# Side-chain replacements in a nanobody directed at a DUF493 protein

A loop tyrosine, with a lysine beside it and valine and methionine side chains on nearby strands, marks the site studied here. The target is a DUF493 domain-containing protein from Pseudomonadota, and the binder is a nanobody (VHH). All structures and effects on binding are computed, and none comes from an experiment.

Target sequence: MVGPPSPLSFPTDYPVKVVGRPEDGFRARVHSIVLRHAPALDAERVTERPSANGKYVSISYVLVAESRAQIEALIAELQACDGVMMLL

Starting nanobody: EVQLLESGGGLVQPGGSLRLSCAASGRLYGFLGMAWFRQAPGKERELVSEIYNKGETNYADSVKGRFTISRDNSKNTLYLQMNSLKPEDTAVYYCNADEYLGDEPVSYWGQGTLVTVSS

Modelled complex:
């Protein structure tokens, strides 16, 4: 989850995957958090992959990260978000 | 490769207890959730109990207060403690685990262990 020691040059594409149960507004909560930290997010760079029985969903974002601090703040807020089971 | 192997089934009188075990090859954590299902002859497989990676548990109404799901990471084992057993608990019990491998959702199942509750 925590990124490796990195010589990242910003801006850069940064993939993040959020896994949880798709209930009680989960998708909307996650999307709202991601948009606050990455307001330039392209809707075409968001995909969902539900489990076969619909019990879980994986929401994949490829955002343009402007700094390490931005990434760290995003991850921290996602980790605190109700319904998030795993960040990848 | 993940493999699940159940054990602990057997014949028990009503009111008795059994503890089922599910040994997971290689690991017990990293799954989104693990669960026990059961299937009585001629019936559909039904959820008995589940435990999510964050520790939340859920039980079918028919087993609440009688069954307890737990896991022991040091032994790579999921447990189902079954107390106050009734004839209607007779079934083959299956261990299940769910995860994502990259973008692919994957579900694993054991072969099952038979529980018979009879006078």
């Amino acid at each position: 989850m925590v990124g490796p020691p990195s010589p990242l040059s910003f801006p850069t594409d940064y993939p993040v995957k959020v896994v949880g149960r798709p209930e009680d507004g989960f998708r909307a909560r996650v999307h709202s958090i991601v948009l606050r930290h990455a307001p330039a997010l392209d809707a075409e760079r968001v995909t969902e992959r539900p489990s076969a029985n619909g019990k879980y969903v994986s929401i994949s974002y490829v955002l343009v990260a402007e700094s390490r601090a931005q990434i760290e703040a995003l991850i921290a807020e996602l980790q605190a978000c109700d319904g998030v089971m795993m960040l990848l | 490769e993940v493999q699940l192997l159940e054990s602990g089934g057997g014949l028990v009188q009503p009111g008795g207890s059994l503890r089922l075990s599910c040994a997971a090859s290689g690991r017990l954590y990293g799954f989104l959730g693990m669960a026990w299902f059961r299937q009585a002859p001629g019936k559909e497989r039904e959820l008995v109990s589940e435990i999510y990676n964050k520790g939340e548990t859920n039980y079918a109404d028919s087993v609440k207060g009688r069954f307890t799901i737990s896991r022991d990471n040091s032994k790579n084992t999921l447990y189902l403690q079954m107390n106050s057993l009734k004839p209607e608990d007779t079934a083959v019990y299956y261990c299940n685990a769910d995860e994502y491998l990259g973008d692919e959702p994957v579900s694993y199942w054991g072969q099952g262990t038979l529980v018979t509750v009879s006078s």

Residues are numbered sequentially along each chain, without an antibody numbering scheme. Replacements are always in the binder, and each trial modifies the running best, initially the starting nanobody.

## 1. Leu32Phe

Leu32Phe enlarges a CDR1 side chain that rests against target Val19, Tyr56, Met85 and Met86. Against the running best, it likely loses on binding by a wide margin, and it is dropped. No reliable pose emerges, but a rigid ring may fit this hydrophobic patch less well than leucine does.

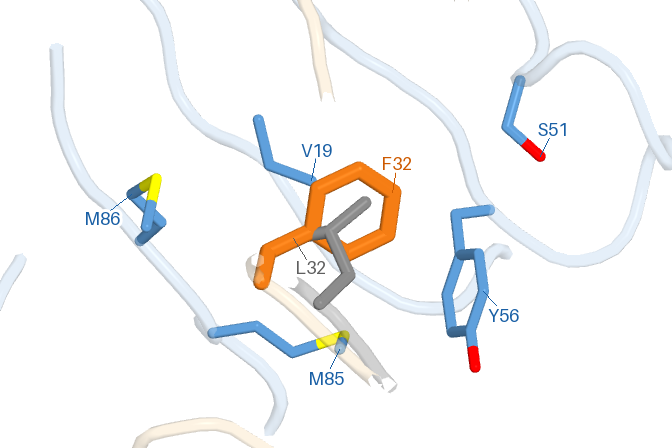
Leu32Phe near target Val19, Tyr56, Met85 and Met86, with the old side chain gray, the new one orange and target residues blue. Only one of the repeated predictions is pictured each time, with dashes for its possible hydrogen bonds; the discussion ignores those that don't recur across predictions.

## 2. Asp98Gly

Asp98Gly removes a CDR3 side chain that lies against target Tyr56. With it applied, binding is presumably much reduced, so Asp98 stays. The variant cannot be placed with confidence. Glycine gives up both the side-chain contact and some backbone restraint, and either loss could unsettle the loop.

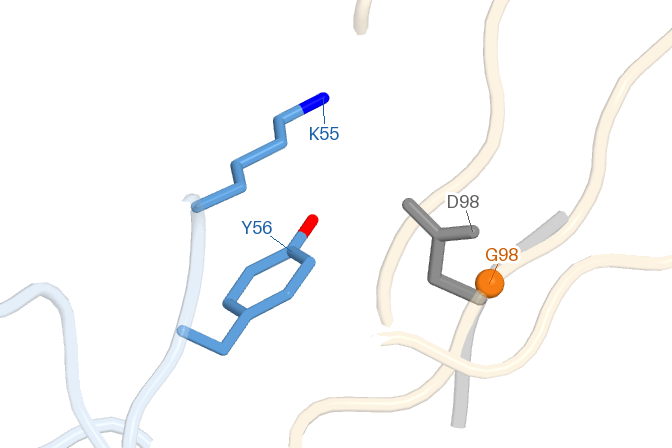
Asp98Gly near target Lys55 and Tyr56, overlaid on the earlier pose.

## 3. Tyr100Gly

In CDR3, Tyr100 contacts target Val19, Val57 and Ser58 and hydrogen-bonds to the target backbone at Arg49, Ser51, Tyr56 and Ser58. Tyr100Gly is predicted to be highly unfavorable for binding and is discarded. Its binding geometry is uncertain. Deleting so widely connected a ring probably removes an anchor of the interface.

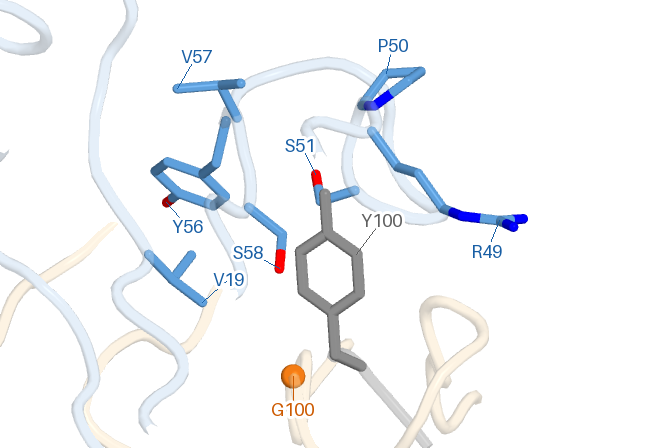
Tyr100Gly near target Val19, Arg49, Ser51, Tyr56 and Ser58.

## 4. Asn53Gln

Asn53Gln lengthens a CDR2 residue that touches target Met85 and hydrogen-bonds to its backbone. As long as it is included, the binder is expected to underperform the running best severely, so asparagine is retained. The model yields no dependable complex. Because the amide group is conserved, reach is the likely problem: an extra methylene could carry it past its backbone partner.

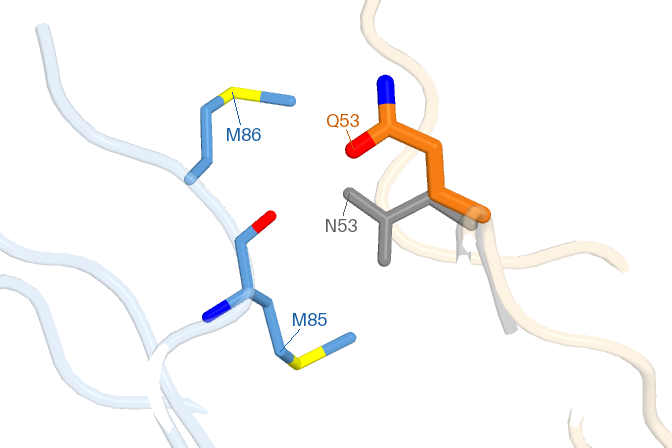
Asn53Gln near target Met85 and Met86, overlaid on the earlier pose.

## 5. Tyr52Asp

Tyr52, in CDR2, hydrogen-bonds to target Arg21 and lies against that residue and target Lys55, Tyr56 and Met85. As for Tyr52Asp, the binder ends up binding worse in the model, and the running best stands.

The aspartate forms a salt bridge with Arg21 and still touches Met85, but no longer reaches Lys55 or Tyr56. Binder Leu32 also loses contact with Met85. The new charge pair apparently cannot compensate for the surface the ring covered.

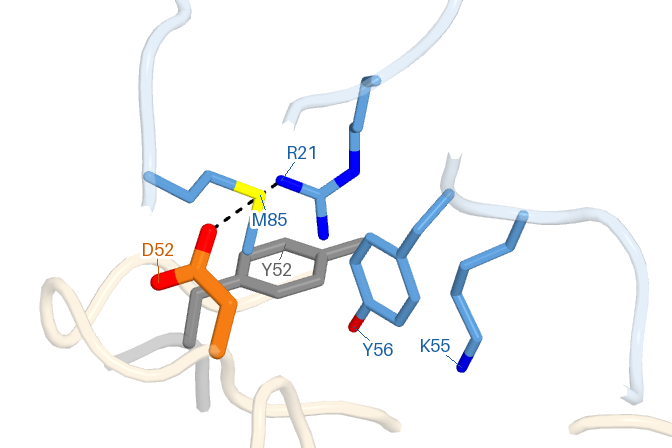
Tyr52Asp near target Arg21, Lys55, Tyr56 and Met85.

## 6. Glu104Asp

Glu104Asp shortens a CDR3 side chain that forms a salt bridge with target Arg49. The variant's predicted affinity for the target increases, and it becomes the running best.

Asp104 only grazes Arg49, but contacts change elsewhere in the loop. Binder Asp98 gains a salt bridge with target Lys55 and a hydrogen bond to target Tyr56. Binder Tyr100 gives up its hydrogen bonds to the target backbone at Arg49 and Ser51 and reaches target Leu88. The shorter acid may let CDR3 settle into an arrangement worth more than the original salt bridge.

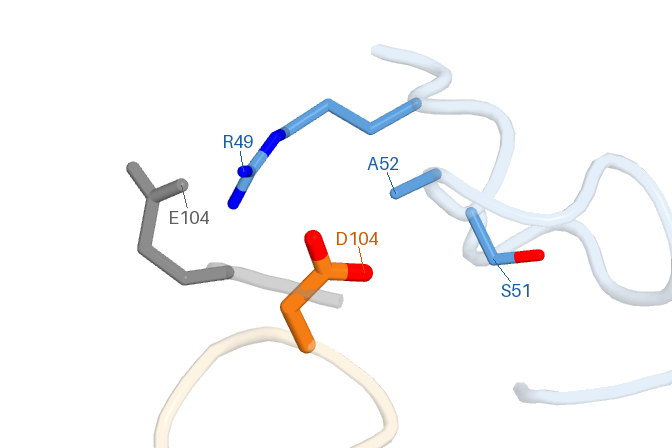
Glu104Asp near target Arg49, Ser51 and Ala52.

## 7. Asp98Gly with Asp104 in place

Asp98Gly now removes a side chain that pairs with target Lys55 and both contacts and hydrogen-bonds to target Tyr56. Against the running best, it likely loses heavily on binding and is set aside. Again no trustworthy pose results. Since glycine also fares badly where the salt bridge is absent, packing on Tyr56 or control of loop shape probably matters in addition to charge.

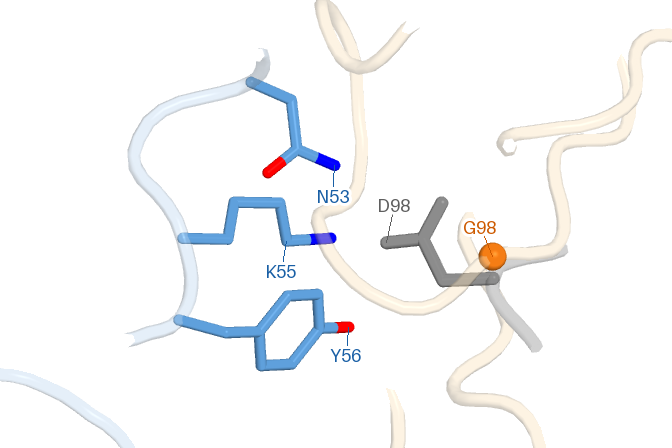
Asp98Gly near target Asn53, Lys55 and Tyr56, overlaid on the earlier pose.

## 8. Tyr52Thr/Asn96Lys

Tyr52Thr/Asn96Lys replaces the ring that meets target Arg21, Lys55, Tyr56 and Met85, together with a CDR3 asparagine at the fringe of Lys55. With both applied, binding is presumably far weaker, and neither is kept. The complex is too uncertain to inspect. Threonine covers less surface, and the new lysine could be repelled by Lys55, but their effects cannot be separated.

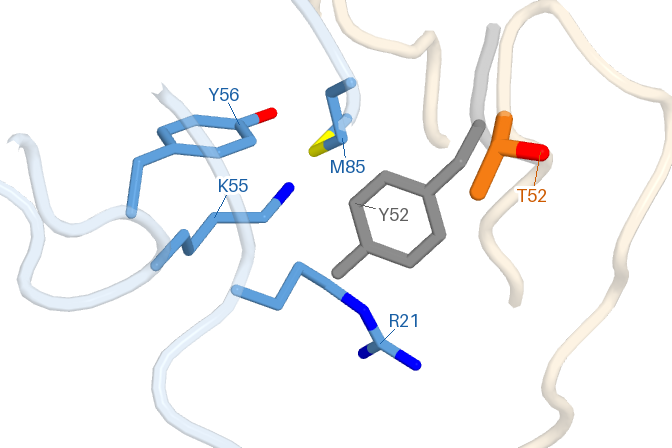
Tyr52Thr near target Arg21, Lys55, Tyr56 and Met85, overlaid on the earlier pose.

## 9. Lys54Trp

Lys54, in CDR2, leans on target Met85. Lys54Trp is computed to be strongly unfavorable for binding and is not adopted. The variant has no well-defined placement. Although methionine often packs well with aromatic rings, this position may need the flexibility or charge of lysine.

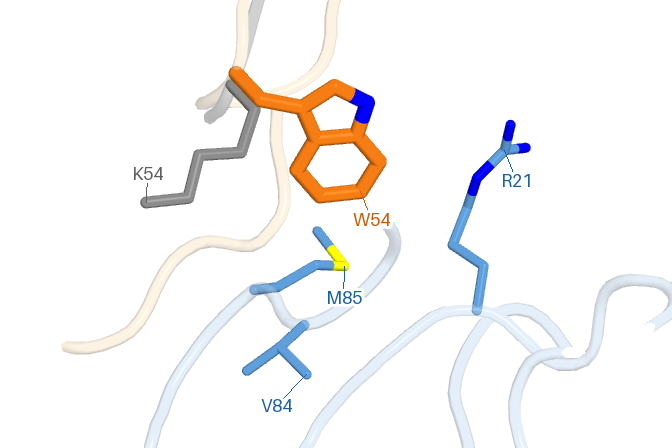
Lys54Trp near target Arg21, Val84 and Met85, overlaid on the earlier pose.

## 10. Tyr100Asp

Tyr100 now sits against target Val19, Met86 and Leu88. As long as Tyr100Asp is included, the binder is predicted to fall far behind the running best, which therefore stands. No credible pose is found. A small charged group is a poor match for these nonpolar residues, and together with the glycine result this suggests a need for a large ring.

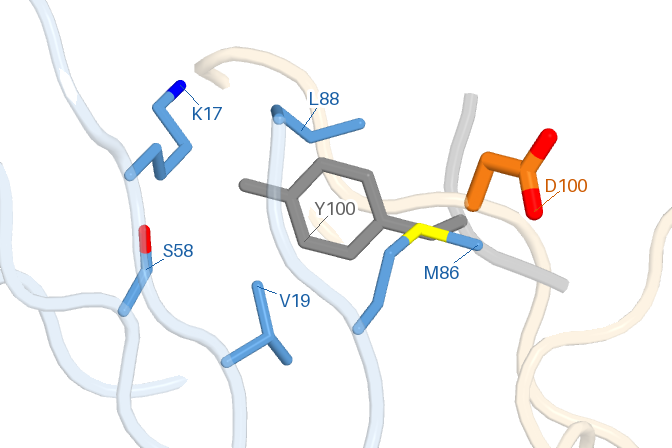
Tyr100Asp near target Val19, Met86 and Leu88.

## 11. Pro105Ala

Pro105, in CDR3, contacts target Ser51 and Tyr56. As for Pro105Ala, the binder ends up with better predicted binding, and the replacement is carried forward.

Alanine keeps only the Tyr56 contact, and binder Tyr52 parts from target Lys55. However, binder Asp104 gains a hydrogen bond to the backbone of target Ala52. Removing the proline ring plausibly frees the loop to bring its neighbor into position.

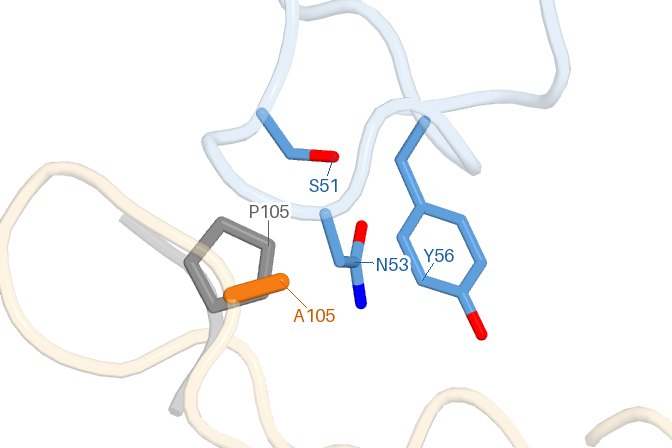
Pro105Ala near target Ser51, Asn53 and Tyr56.

## 12. Lys54Ile

Lys54Ile puts a branched hydrophobic residue in place of the lysine that touches target Met85. The variant's modelled affinity decreases, so lysine stays.

Isoleucine contacts target Gln79, Val84, Met85 and Met86 and makes a backbone-to-backbone hydrogen bond with Met85. The pose shifts, however: binder Tyr52 leaves target Arg21 and Tyr56, and binder Asn53 loses its hydrogen bond to Met85. The local gain seems to come at the expense of the rest of CDR2.

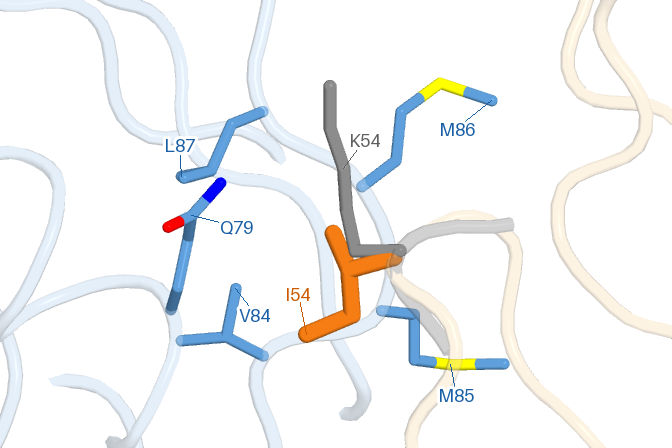
Lys54Ile near target Gln79, Val84, Met85 and Met86, with the old binder overlaid on the new pose.

## 13. Phe31Lys

Phe31, in CDR1, makes only marginal contact with target Met86. Against the running best, Phe31Lys likely loses on binding, and it is not retained.

Lysine is equally peripheral. Elsewhere the changes are mixed: binder Leu32 gains contact with Met86 while binder Tyr100 loses it, and binder Lys54 trades target Met85 for a hydrogen bond to the backbone of target Gln79. These contacts do not clearly explain the result, though the phenylalanine may help shape CDR1.

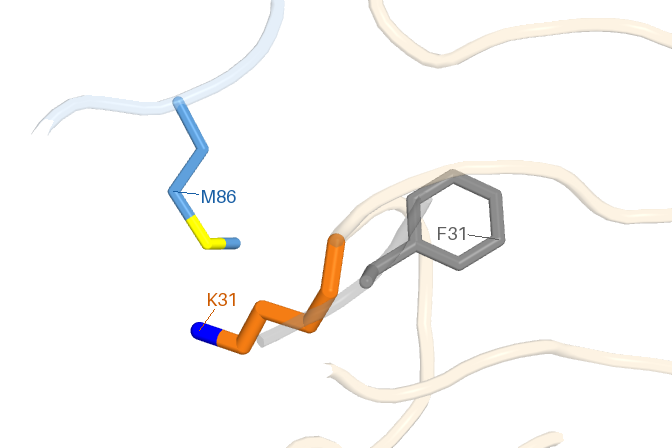
Phe31Lys near target Met86.

## 14. Lys54Tyr

Lys54Tyr substitutes a polar aromatic ring for the lysine beside target Met85. With it applied, binding is presumably reduced, and the running best is unchanged.

Tyrosine preserves the Met85 contact and binder Tyr52 regains a hydrogen bond to target Arg21, but binder Glu56 comes close to the like-charged target Glu23. Tryptophan, isoleucine and tyrosine all sacrifice positive charge and flexibility, either of which could underlie the preference for lysine.

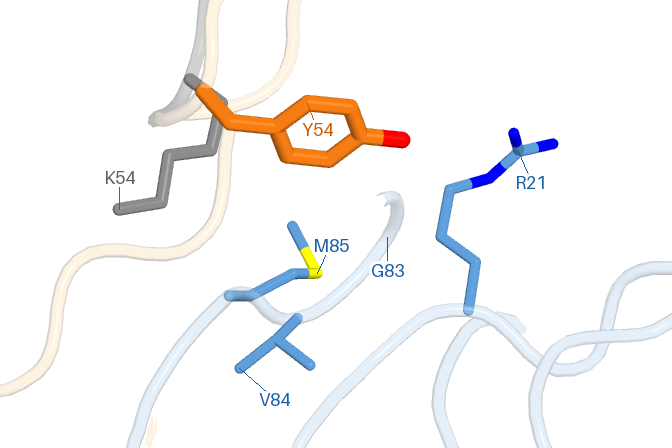
Lys54Tyr near target Arg21, Val84 and Met85.

## 15. Tyr52Leu/Asp104Asn

Tyr52 currently contacts target Arg21, Tyr56 and Met85, while Asp104 hydrogen-bonds to the backbone of target Ala52. Tyr52Leu/Asp104Asn is predicted to be unfavorable for binding, and both replacements are left behind.

Asn104 keeps the hydrogen bond and rests against target Ser51 and Ala52. Leu52 reaches only Met85, and Arg21 switches its salt bridge from binder Glu56 to binder Glu50. Losing the ring is a plausible cause, consistent with the other variants at binder position 52, but neutralizing Asp104 may also contribute.

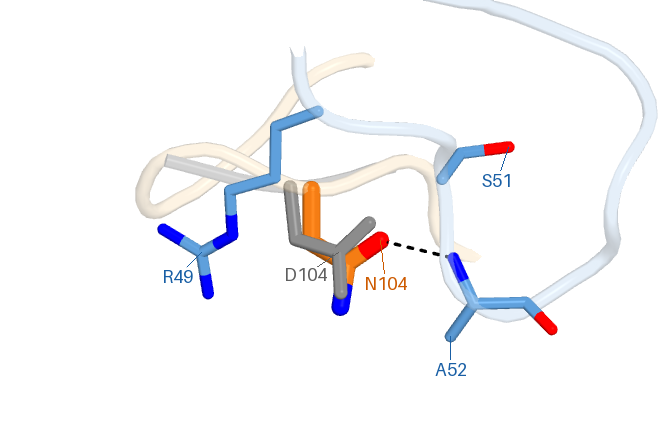
Asp104Asn near target Arg49, Ser51 and Ala52.

## 16. Gly33Ala/Tyr100Trp

Gly33, in CDR1, just brushes target Tyr56, and Tyr100 lies against target Lys17, Val19, Met86 and Leu88. As long as Gly33Ala/Tyr100Trp is included, the binder is expected to outbind the running best, and this variant takes its place.

Ala33 remains marginal. Trp100 keeps the hydrophobic contacts and exchanges Lys17 for target Ser58. Binder Lys54 leaves target Met85 and hydrogen-bonds to the target backbone at Gln79 and Val84, while binder Tyr52 loses Tyr56. The larger ring may cover the nonpolar surface better and alanine may steady CDR1, but neither is tested alone.

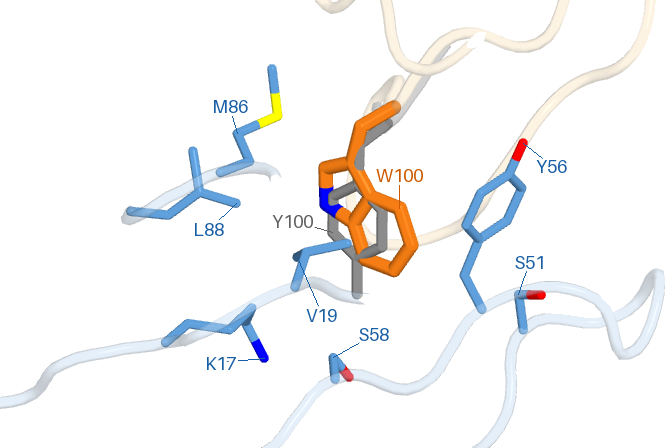
Tyr100Trp near target Lys17, Val19, Ser58, Met86 and Leu88.

## 17. Asp103Leu/Asp104Thr

In CDR3, Asp103 forms salt bridges with target Lys17 and Arg49, plus a backbone hydrogen bond to Arg49. Asp104 contacts target Ser51 and Ala52 and hydrogen-bonds to the Ala52 backbone. As for Asp103Leu/Asp104Thr, the binder ends up binding worse in the prediction, so both aspartates remain.

Leu103 scarcely reaches Lys17, and Thr104 retains the hydrogen bond without the packing. Removing negative charge beside these basic residues probably costs binding, although the loss cannot be assigned to one replacement.

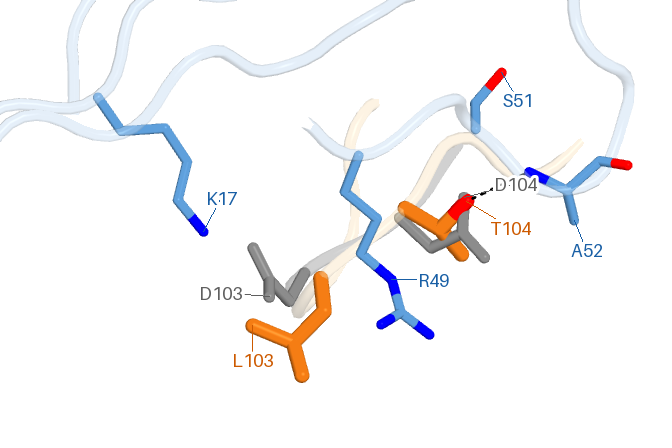
Asp103Leu/Asp104Thr near target Lys17, Arg49, Ser51 and Ala52.

## 18. Leu32Phe/Tyr52Asp

Leu32Phe/Tyr52Asp changes the residues on target Met85 that also touch target Tyr56 (Leu32) and target Arg21 (Tyr52). The variant's computed affinity decreases sharply, and it is discarded.

Phe32 spreads across target Val19, Tyr56, Met85 and Met86, but Asp52 hardly meets Met85, and binder Asn53 stops packing against it. Each replacement was also unfavorable alone in an earlier background. The added bulk in CDR1 evidently does not make up for weaker CDR2 contact.

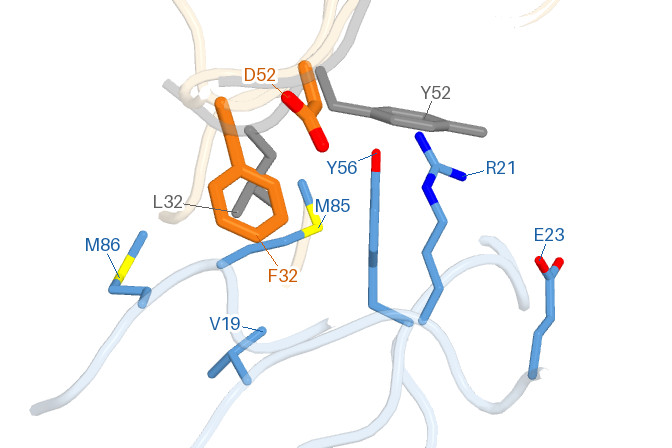
Leu32Phe/Tyr52Asp near target Val19, Arg21, Tyr56, Met85 and Met86.

## Resulting design and target preferences

The best design overall carries Gly33Ala/Tyr100Trp/Glu104Asp/Pro105Ala. It is predicted to bind far better than the starting nanobody, with a confidently modelled interface.

Final nanobody: EVQLLESGGGLVQPGGSLRLSCAASGRLYGFLAMAWFRQAPGKERELVSEIYNKGETNYADSVKGRFTISRDNSKNTLYLQMNSLKPEDTAVYYCNADEWLGDDAVSYWGQGTLVTVSS

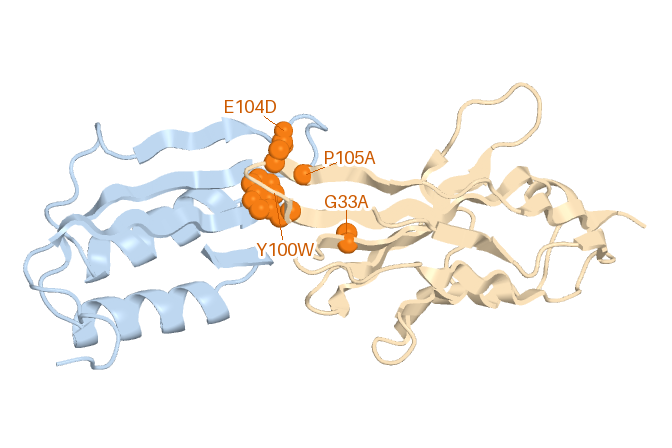
The whole final complex, with the target pale blue, the binder pale orange and side chains that differ from the start shown as orange spheres.

The predictions favor a large aromatic residue at binder position 100, over target Val19, Met86 and Leu88; the best design pairs tryptophan there with Ala33. Around target Met85, they favor binder Leu32 over phenylalanine, a tyrosine at 52 that also reaches target Arg21, and the short amide of Asn53. Flexible, charged Lys54 is preferred beside the target backbone at Gln79 and Val84.

The target's polar residues appear to suit short acids: binder Asp98 at target Lys55 and Tyr56, binder Asp103 at target Lys17 and Arg49, and binder Asp104 at target Ser51 and Ala52. Alanine is favored over proline at binder position 105.

The predictions argue against glycine at binder positions 98 and 100, aspartate at 100, smaller side chains at 52, a longer amide at 53, hydrophobic or aromatic residues at 54, lysine at 31, and removing both acids at 103 and 104. A new salt bridge or broader local packing appears worthwhile only if the surrounding loops stay well seated.